Side-chain swaps in a nanobody designed against a lumazine-binding protein

The target, a lumazine-binding protein from Rheinheimera: MKSFVLSVALLFAFNSVPAKAQSTDAELVQQVIQSAYIDGFANLVDISAMERGFHPSFEVLRLKDGNVEKTPIAHWIAGAKKRVENAAGAAPQIIYTGKYLQLDVTGSVAVSKLEVYKSDKLAYTDYLSLYKFDEGWRIVSKVSHSH

The starting nanobody, numbered sequentially rather than by an antibody scheme: QVQLQESGGGLVQAGGSLRLSCAASERDLGITAMGWFRQGPGKEREFAAAINFIGGITYYADSVKGRFTISRDNDKNTVYLQMNSLKPDDTAVYYCAATGWYLRGSNFTLSKMDYWGQGTQVTVSS

All structures here are predicted, and every binding outcome is computed from them rather than measured.

The first mutant is Y102T, in the binder's CDR3, where Tyr102 rests against target Gln34 and shares a backbone hydrogen bond with target Gly98. The predicted outcome for engagement of the target is a large loss, and the starting design remains the incumbent. No reliable pose emerges. Threonine could make the same backbone bond, so the missing aromatic ring is the likelier cause.

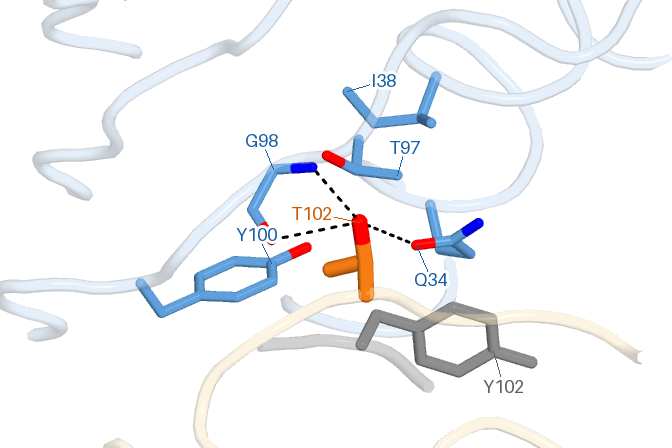
Y102T near target Gln34, Gly98 and Tyr100, with the old side chain gray, the new one orange and target residues blue. Each close-up shows one of several predicted models, with close polar atoms joined by dashes; a bond that most other predictions lack is treated as absent in the text.

D114T replaces a CDR3 aspartate that forms a salt bridge with target Lys99. Owing to this swap, the modelled complex weakens sharply, and the incumbent stays. The nanobody cannot be placed with confidence, probably because a neutral hydroxyl is a poor substitute for a carboxylate opposite lysine.

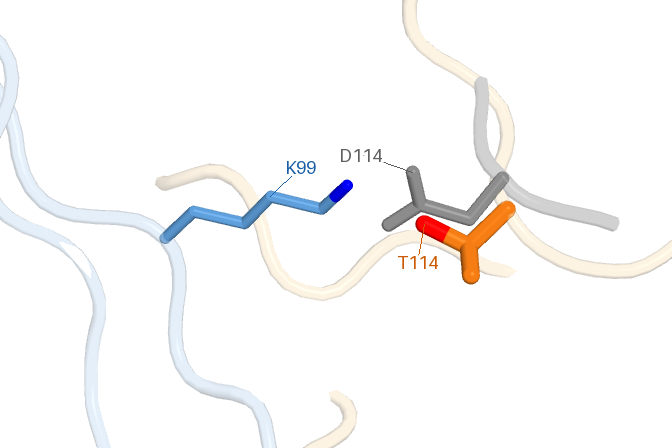
D114T beside target Lys99.

G100S adds a small side chain to the binder's Gly100, whose backbone hydrogen-bonds to that of target Tyr100. Set against the incumbent, the mutant is about equal in predicted binding and is not adopted. Ser100 keeps the bond and touches target Lys99, which suggests room for a side chain but little benefit from a small polar one.

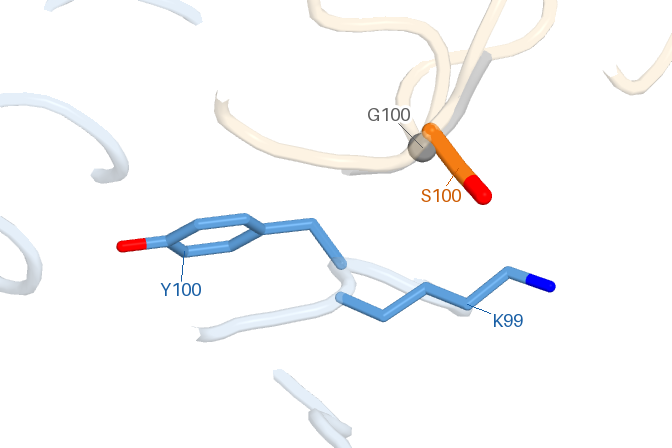
G100S with target Lys99 and Tyr100.

L29D and G30R come together in CDR1, where Leu29 grazes target Leu103 and Gly30 lies loosely by target Gln30, Tyr100, Leu101 and Gln102. The computed outcome is a loss, and both swaps are dropped. Asp29 meets target Ala26 and Leu103 and makes a backbone-mediated hydrogen bond with target Gln30, while Arg30 lies on target Leu101 and Gln102. Placing charges against partly nonpolar surface may be costly, although the two effects cannot be separated.

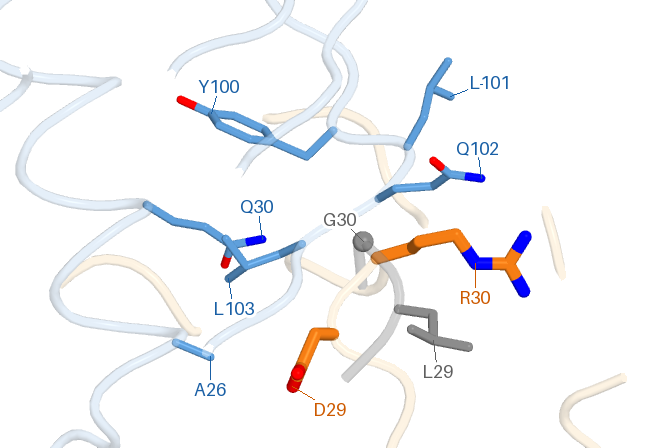
L29D and G30R among target Ala26, Gln30, Leu101, Gln102 and Leu103.

R27K is paired with I54K. The binder's Arg27, in CDR1, only brushes target Thr24, whereas its Ile54, in CDR2, sits against Gln30 and Gln31 on a target helix. With these swaps the predicted complex weakens greatly, so neither is kept. There is no dependable pose to inspect. A charge in place of a packed isoleucine seems the more disruptive change, but neither swap is tested alone.

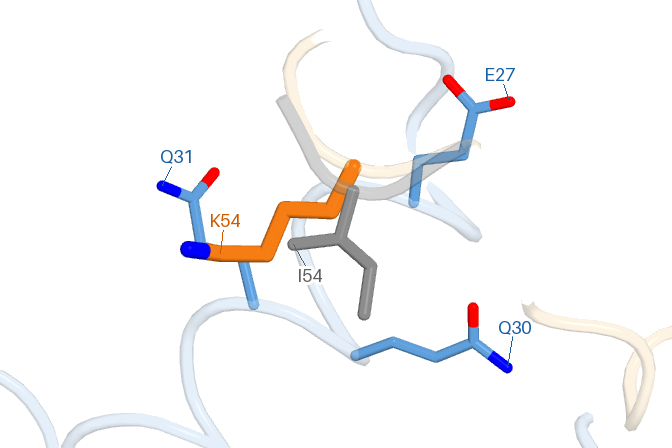
I54K laid onto the incumbent's pose, with target Glu27, Gln30 and Gln31.

W101K removes a CDR3 tryptophan that lies across the target's strand residues Thr97, Lys99 and Tyr117. The mutant's predicted binding is far inferior to the incumbent's, and it is discarded. Its position on the target is uncertain. Lysine lacks the broad, flat face of the indole ring and would bring a positive charge close to target Lys99, either of which could explain the result.

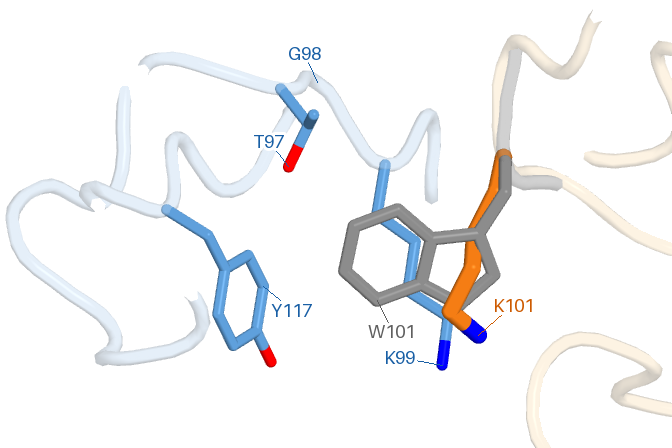
W101K laid onto the incumbent's pose, with target Thr97, Lys99 and Tyr117.

L29V shortens the binder's Leu29, which has only a glancing contact with target Leu103. The predicted outcome for engagement is an improvement, and this mutant becomes the incumbent. Val29 lightly touches target Leu101, Gln102 and Leu103, and the neighbouring binder Gly30 gains a backbone hydrogen bond to target Gln30. The benefit may therefore come from how CDR1 settles, more than from valine's own packing.

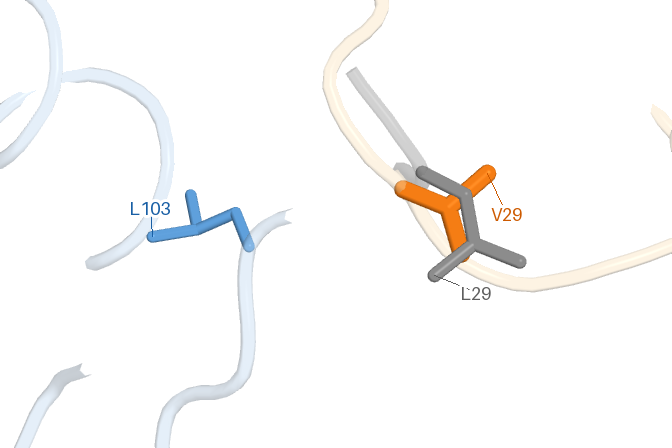
L29V beside target Leu103.

G30L and T32M enlarge two CDR1 residues: Gly30, now bonded to target Gln30, and Thr32, which rests on target Tyr100. Owing to the pair, the modelled complex weakens, and the incumbent is unchanged. Leu30 contacts target Tyr100, Leu101 and Gln102, and Met32 spans target Gln30 and Tyr100. However, the Gly30 hydrogen bond disappears, as does a contact between binder Phe53 and target Glu27. The added bulk may shift the loops, though this mutant cannot show which swap is responsible.

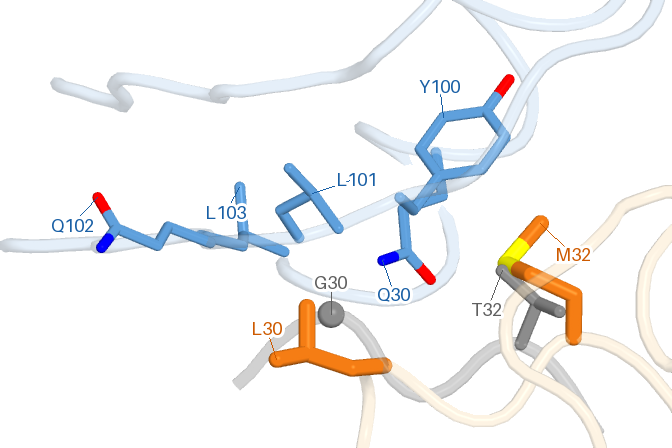
G30L and T32M with target Gln30, Tyr100, Leu101 and Gln102.

D114L puts a hydrophobic residue in place of the binder aspartate paired with target Lys99. Compared with the incumbent, its computed binding is far poorer, and Asp114 is retained. No trustworthy pose is found. As with threonine, the side chain is uncharged, which points to the salt bridge as the feature that matters.

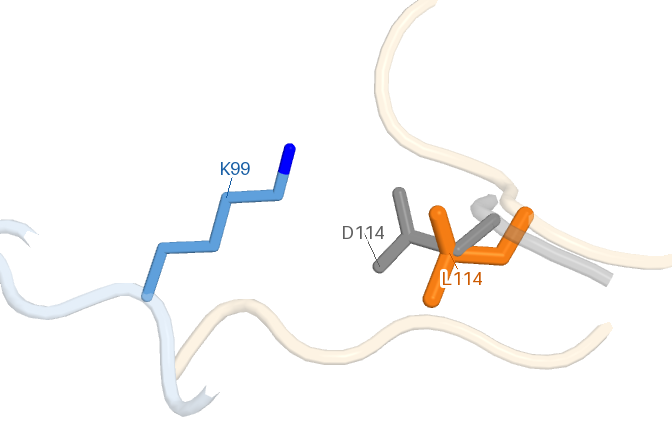
D114L beside target Lys99.

G100L returns to the binder's Gly100, which holds target Tyr100 through its backbone. The predicted outcome is a gain, and the swap joins L29V in the incumbent. Leu100 preserves the backbone bond and packs against target Lys99 and Leu101. It plausibly covers nonpolar surface on this strand that serine is too short to reach.

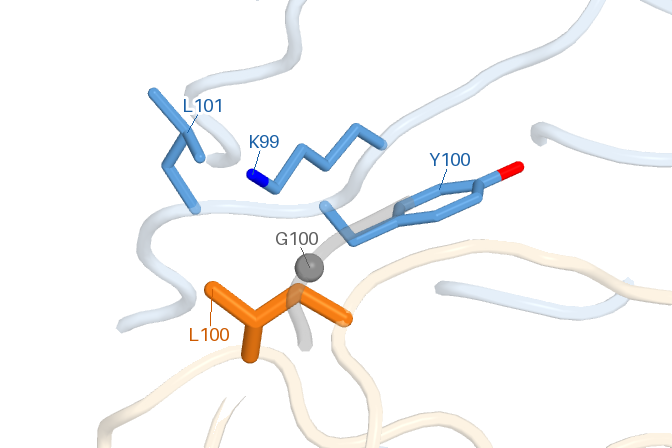
G100L with target Lys99, Tyr100 and Leu101.

R104Y exchanges a CDR3 arginine that forms a salt bridge with Asp39 on a target helix. As a result the modelled complex weakens, and the arginine stays. Tyr104 hydrogen-bonds to target Gln34 and Asp39 and touches target Ile94, but these neutral contacts apparently do not make up for the lost charge pair.

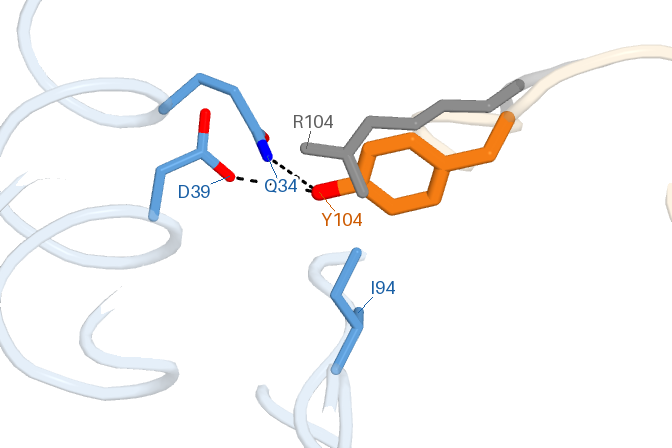
R104Y with target Gln34, Asp39 and Ile94.

I31Y alters a CDR1 isoleucine that scarcely reaches target Gln30. The mutant's predicted binding is essentially indistinguishable from the incumbent's, and Ile31 is kept. Tyr31 merely skims target Gln30 and Tyr100, so this position seems to contribute little with either side chain.

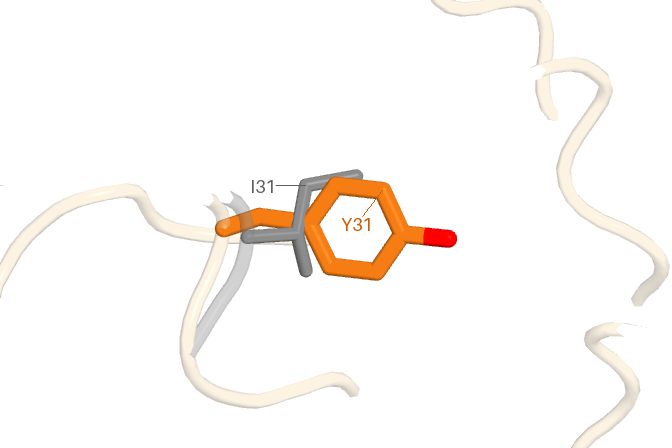
I31Y, with no target residue close enough to be drawn.

I54L and D114V change both the binder isoleucine on target Gln30 and Gln31 and the binder aspartate opposite target Lys99. The computed outcome is a large loss, and neither swap is carried forward. The prediction gives no settled pose. Removing the carboxylate could account for this, given the other mutants at binder position 114, so the effect of Leu54 remains unknown.

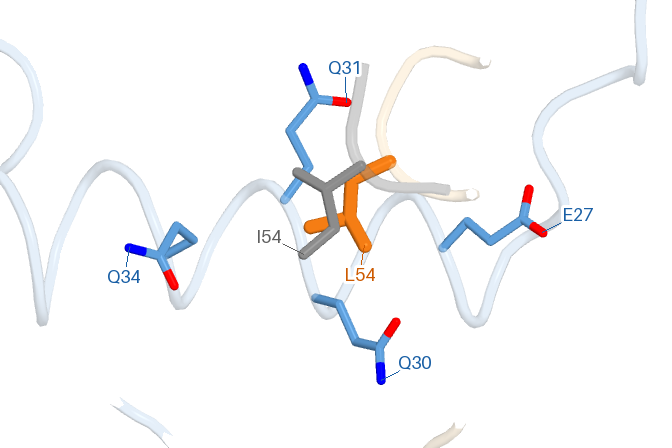
I54L with target Glu27, Gln30, Gln31 and Gln34.

T32N puts an amide at the binder's Thr32, which lies against target Tyr100. With this swap the predicted complex weakens, and the incumbent stands. Asn32 still touches that tyrosine and adds a hydrogen bond to target Gln30. The starting design's salt bridge between binder Lys112 and target Asp120, absent from the incumbent, also returns. These contacts do not explain the loss.

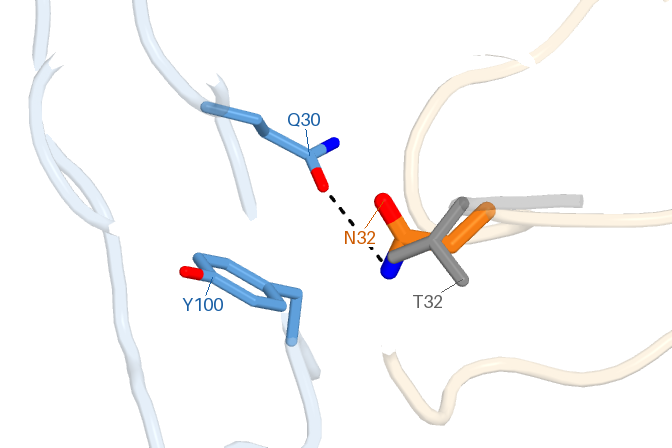
T32N with target Gln30 and Tyr100.

L100Y substitutes an aromatic ring for the binder's Leu100, which contacts target Lys99 and Leu101 and is backbone-bonded to target Tyr100. Against the incumbent, its predicted binding is inferior, so leucine remains. The new tyrosine keeps the backbone bond and the Lys99 contact but loses Leu101. A rigid ring probably fits this spot less well than a branched aliphatic chain.

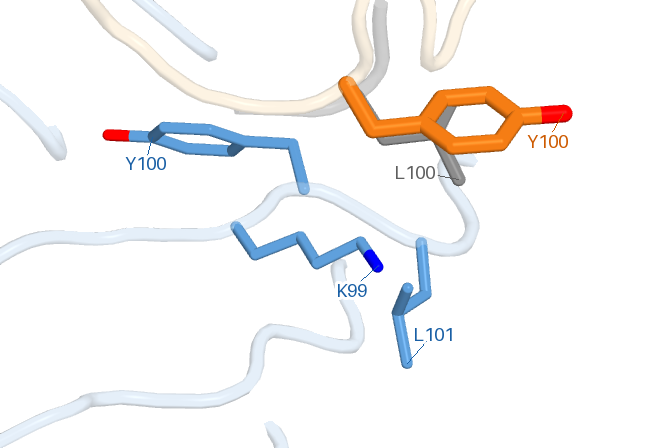
L100Y with target Lys99, Tyr100 and Leu101.

G30M gives a long side chain to the binder's Gly30, whose backbone bonds to target Gln30. The modelled outcome is a large loss, and the mutant is set aside. Met30 lies against target Ala26 and Glu27, the hydrogen bond is gone, and binder Thr32 comes off target Tyr100, although the bridge from binder Lys112 to target Asp120 forms. A long residue here seems to displace CDR1, in keeping with the poorer mutants containing Arg30 or Leu30.

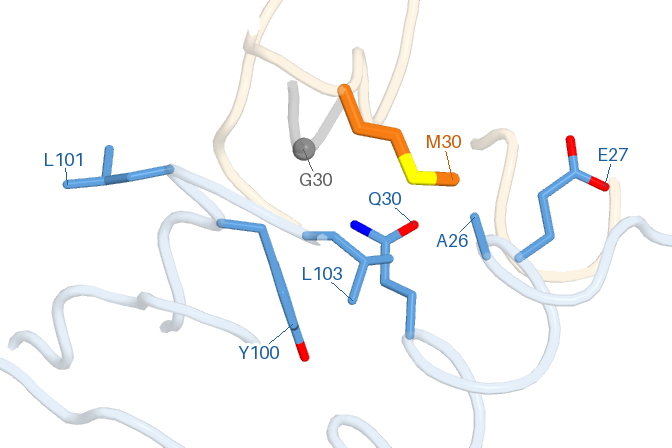
G30M with target Ala26, Glu27, Gln30 and Tyr100.

G30T and T32M revisit the binder's Gly30, bonded to target Gln30, and Thr32, packed against target Tyr100. Owing to the two swaps, the predicted complex strengthens, and both enter the incumbent. Thr30 hydrogen-bonds to the backbone of target Tyr100 and packs along the strand from there to Leu103. Met32 covers target Gln30 and Tyr100, and binder Lys112 again pairs with target Asp120. The contrast with G30L plus T32M suggests that a short hydrogen-bonding residue suits binder position 30. That earlier mutant also lacked Leu100, however, and neither of the present swaps is isolated.

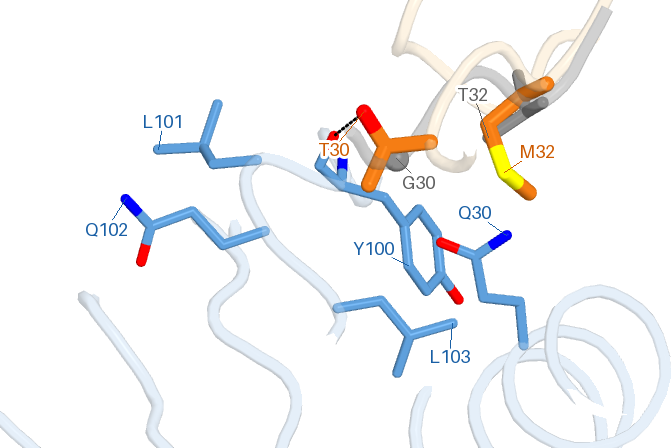
G30T and T32M with target Gln30, Tyr100, Leu101, Gln102 and Leu103.

The best design overall carries L29V, G30T, T32M and G100L. Its interface is confidently modelled, and its predicted binding is far better than that of the start.

Its sequence is: QVQLQESGGGLVQAGGSLRLSCAASERDVTIMAMGWFRQGPGKEREFAAAINFIGGITYYADSVKGRFTISRDNDKNTVYLQMNSLKPDDTAVYYCAATLWYLRGSNFTLSKMDYWGQGTQVTVSS

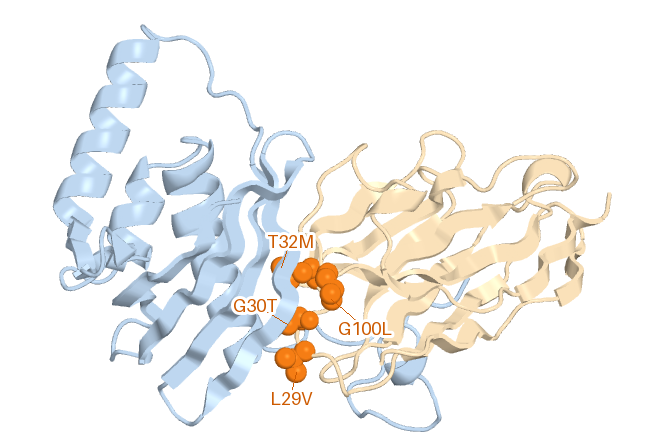
The whole final complex, with the target pale blue, the binder pale orange and side chains that differ from the start as orange spheres.

The predictions favor a binder that follows the target strand from Thr97 to Leu103, making backbone hydrogen bonds to Gly98 and Tyr100. In CDR3 they favor large aromatics, Trp101 over target Thr97, Lys99 and Tyr117 and Tyr102 against target Gln34, with an aliphatic Leu100 beside target Lys99. They also favor matched charges, above all binder Asp114 opposite target Lys99, and binder Arg104 opposite target Asp39. In CDR1 the preferred set is a compact Val29 with Thr30 and Met32, the latter two supported only as a pair.

Binder Ile54 on the target helix, Arg72 opposite target Glu27 and Asn74 at target Ala21 are untested individually, as is Lys112, whose bridge to target Asp120 appears in both stronger and weaker predicted complexes. The predictions argue against neutral residues at binder positions 114 and 104, giving up the rings at 101 and 102, long side chains at 30, asparagine at 32 and tyrosine at 100. Extra contacts alone are a poor guide, especially when they replace a salt bridge or an existing hydrogen bond.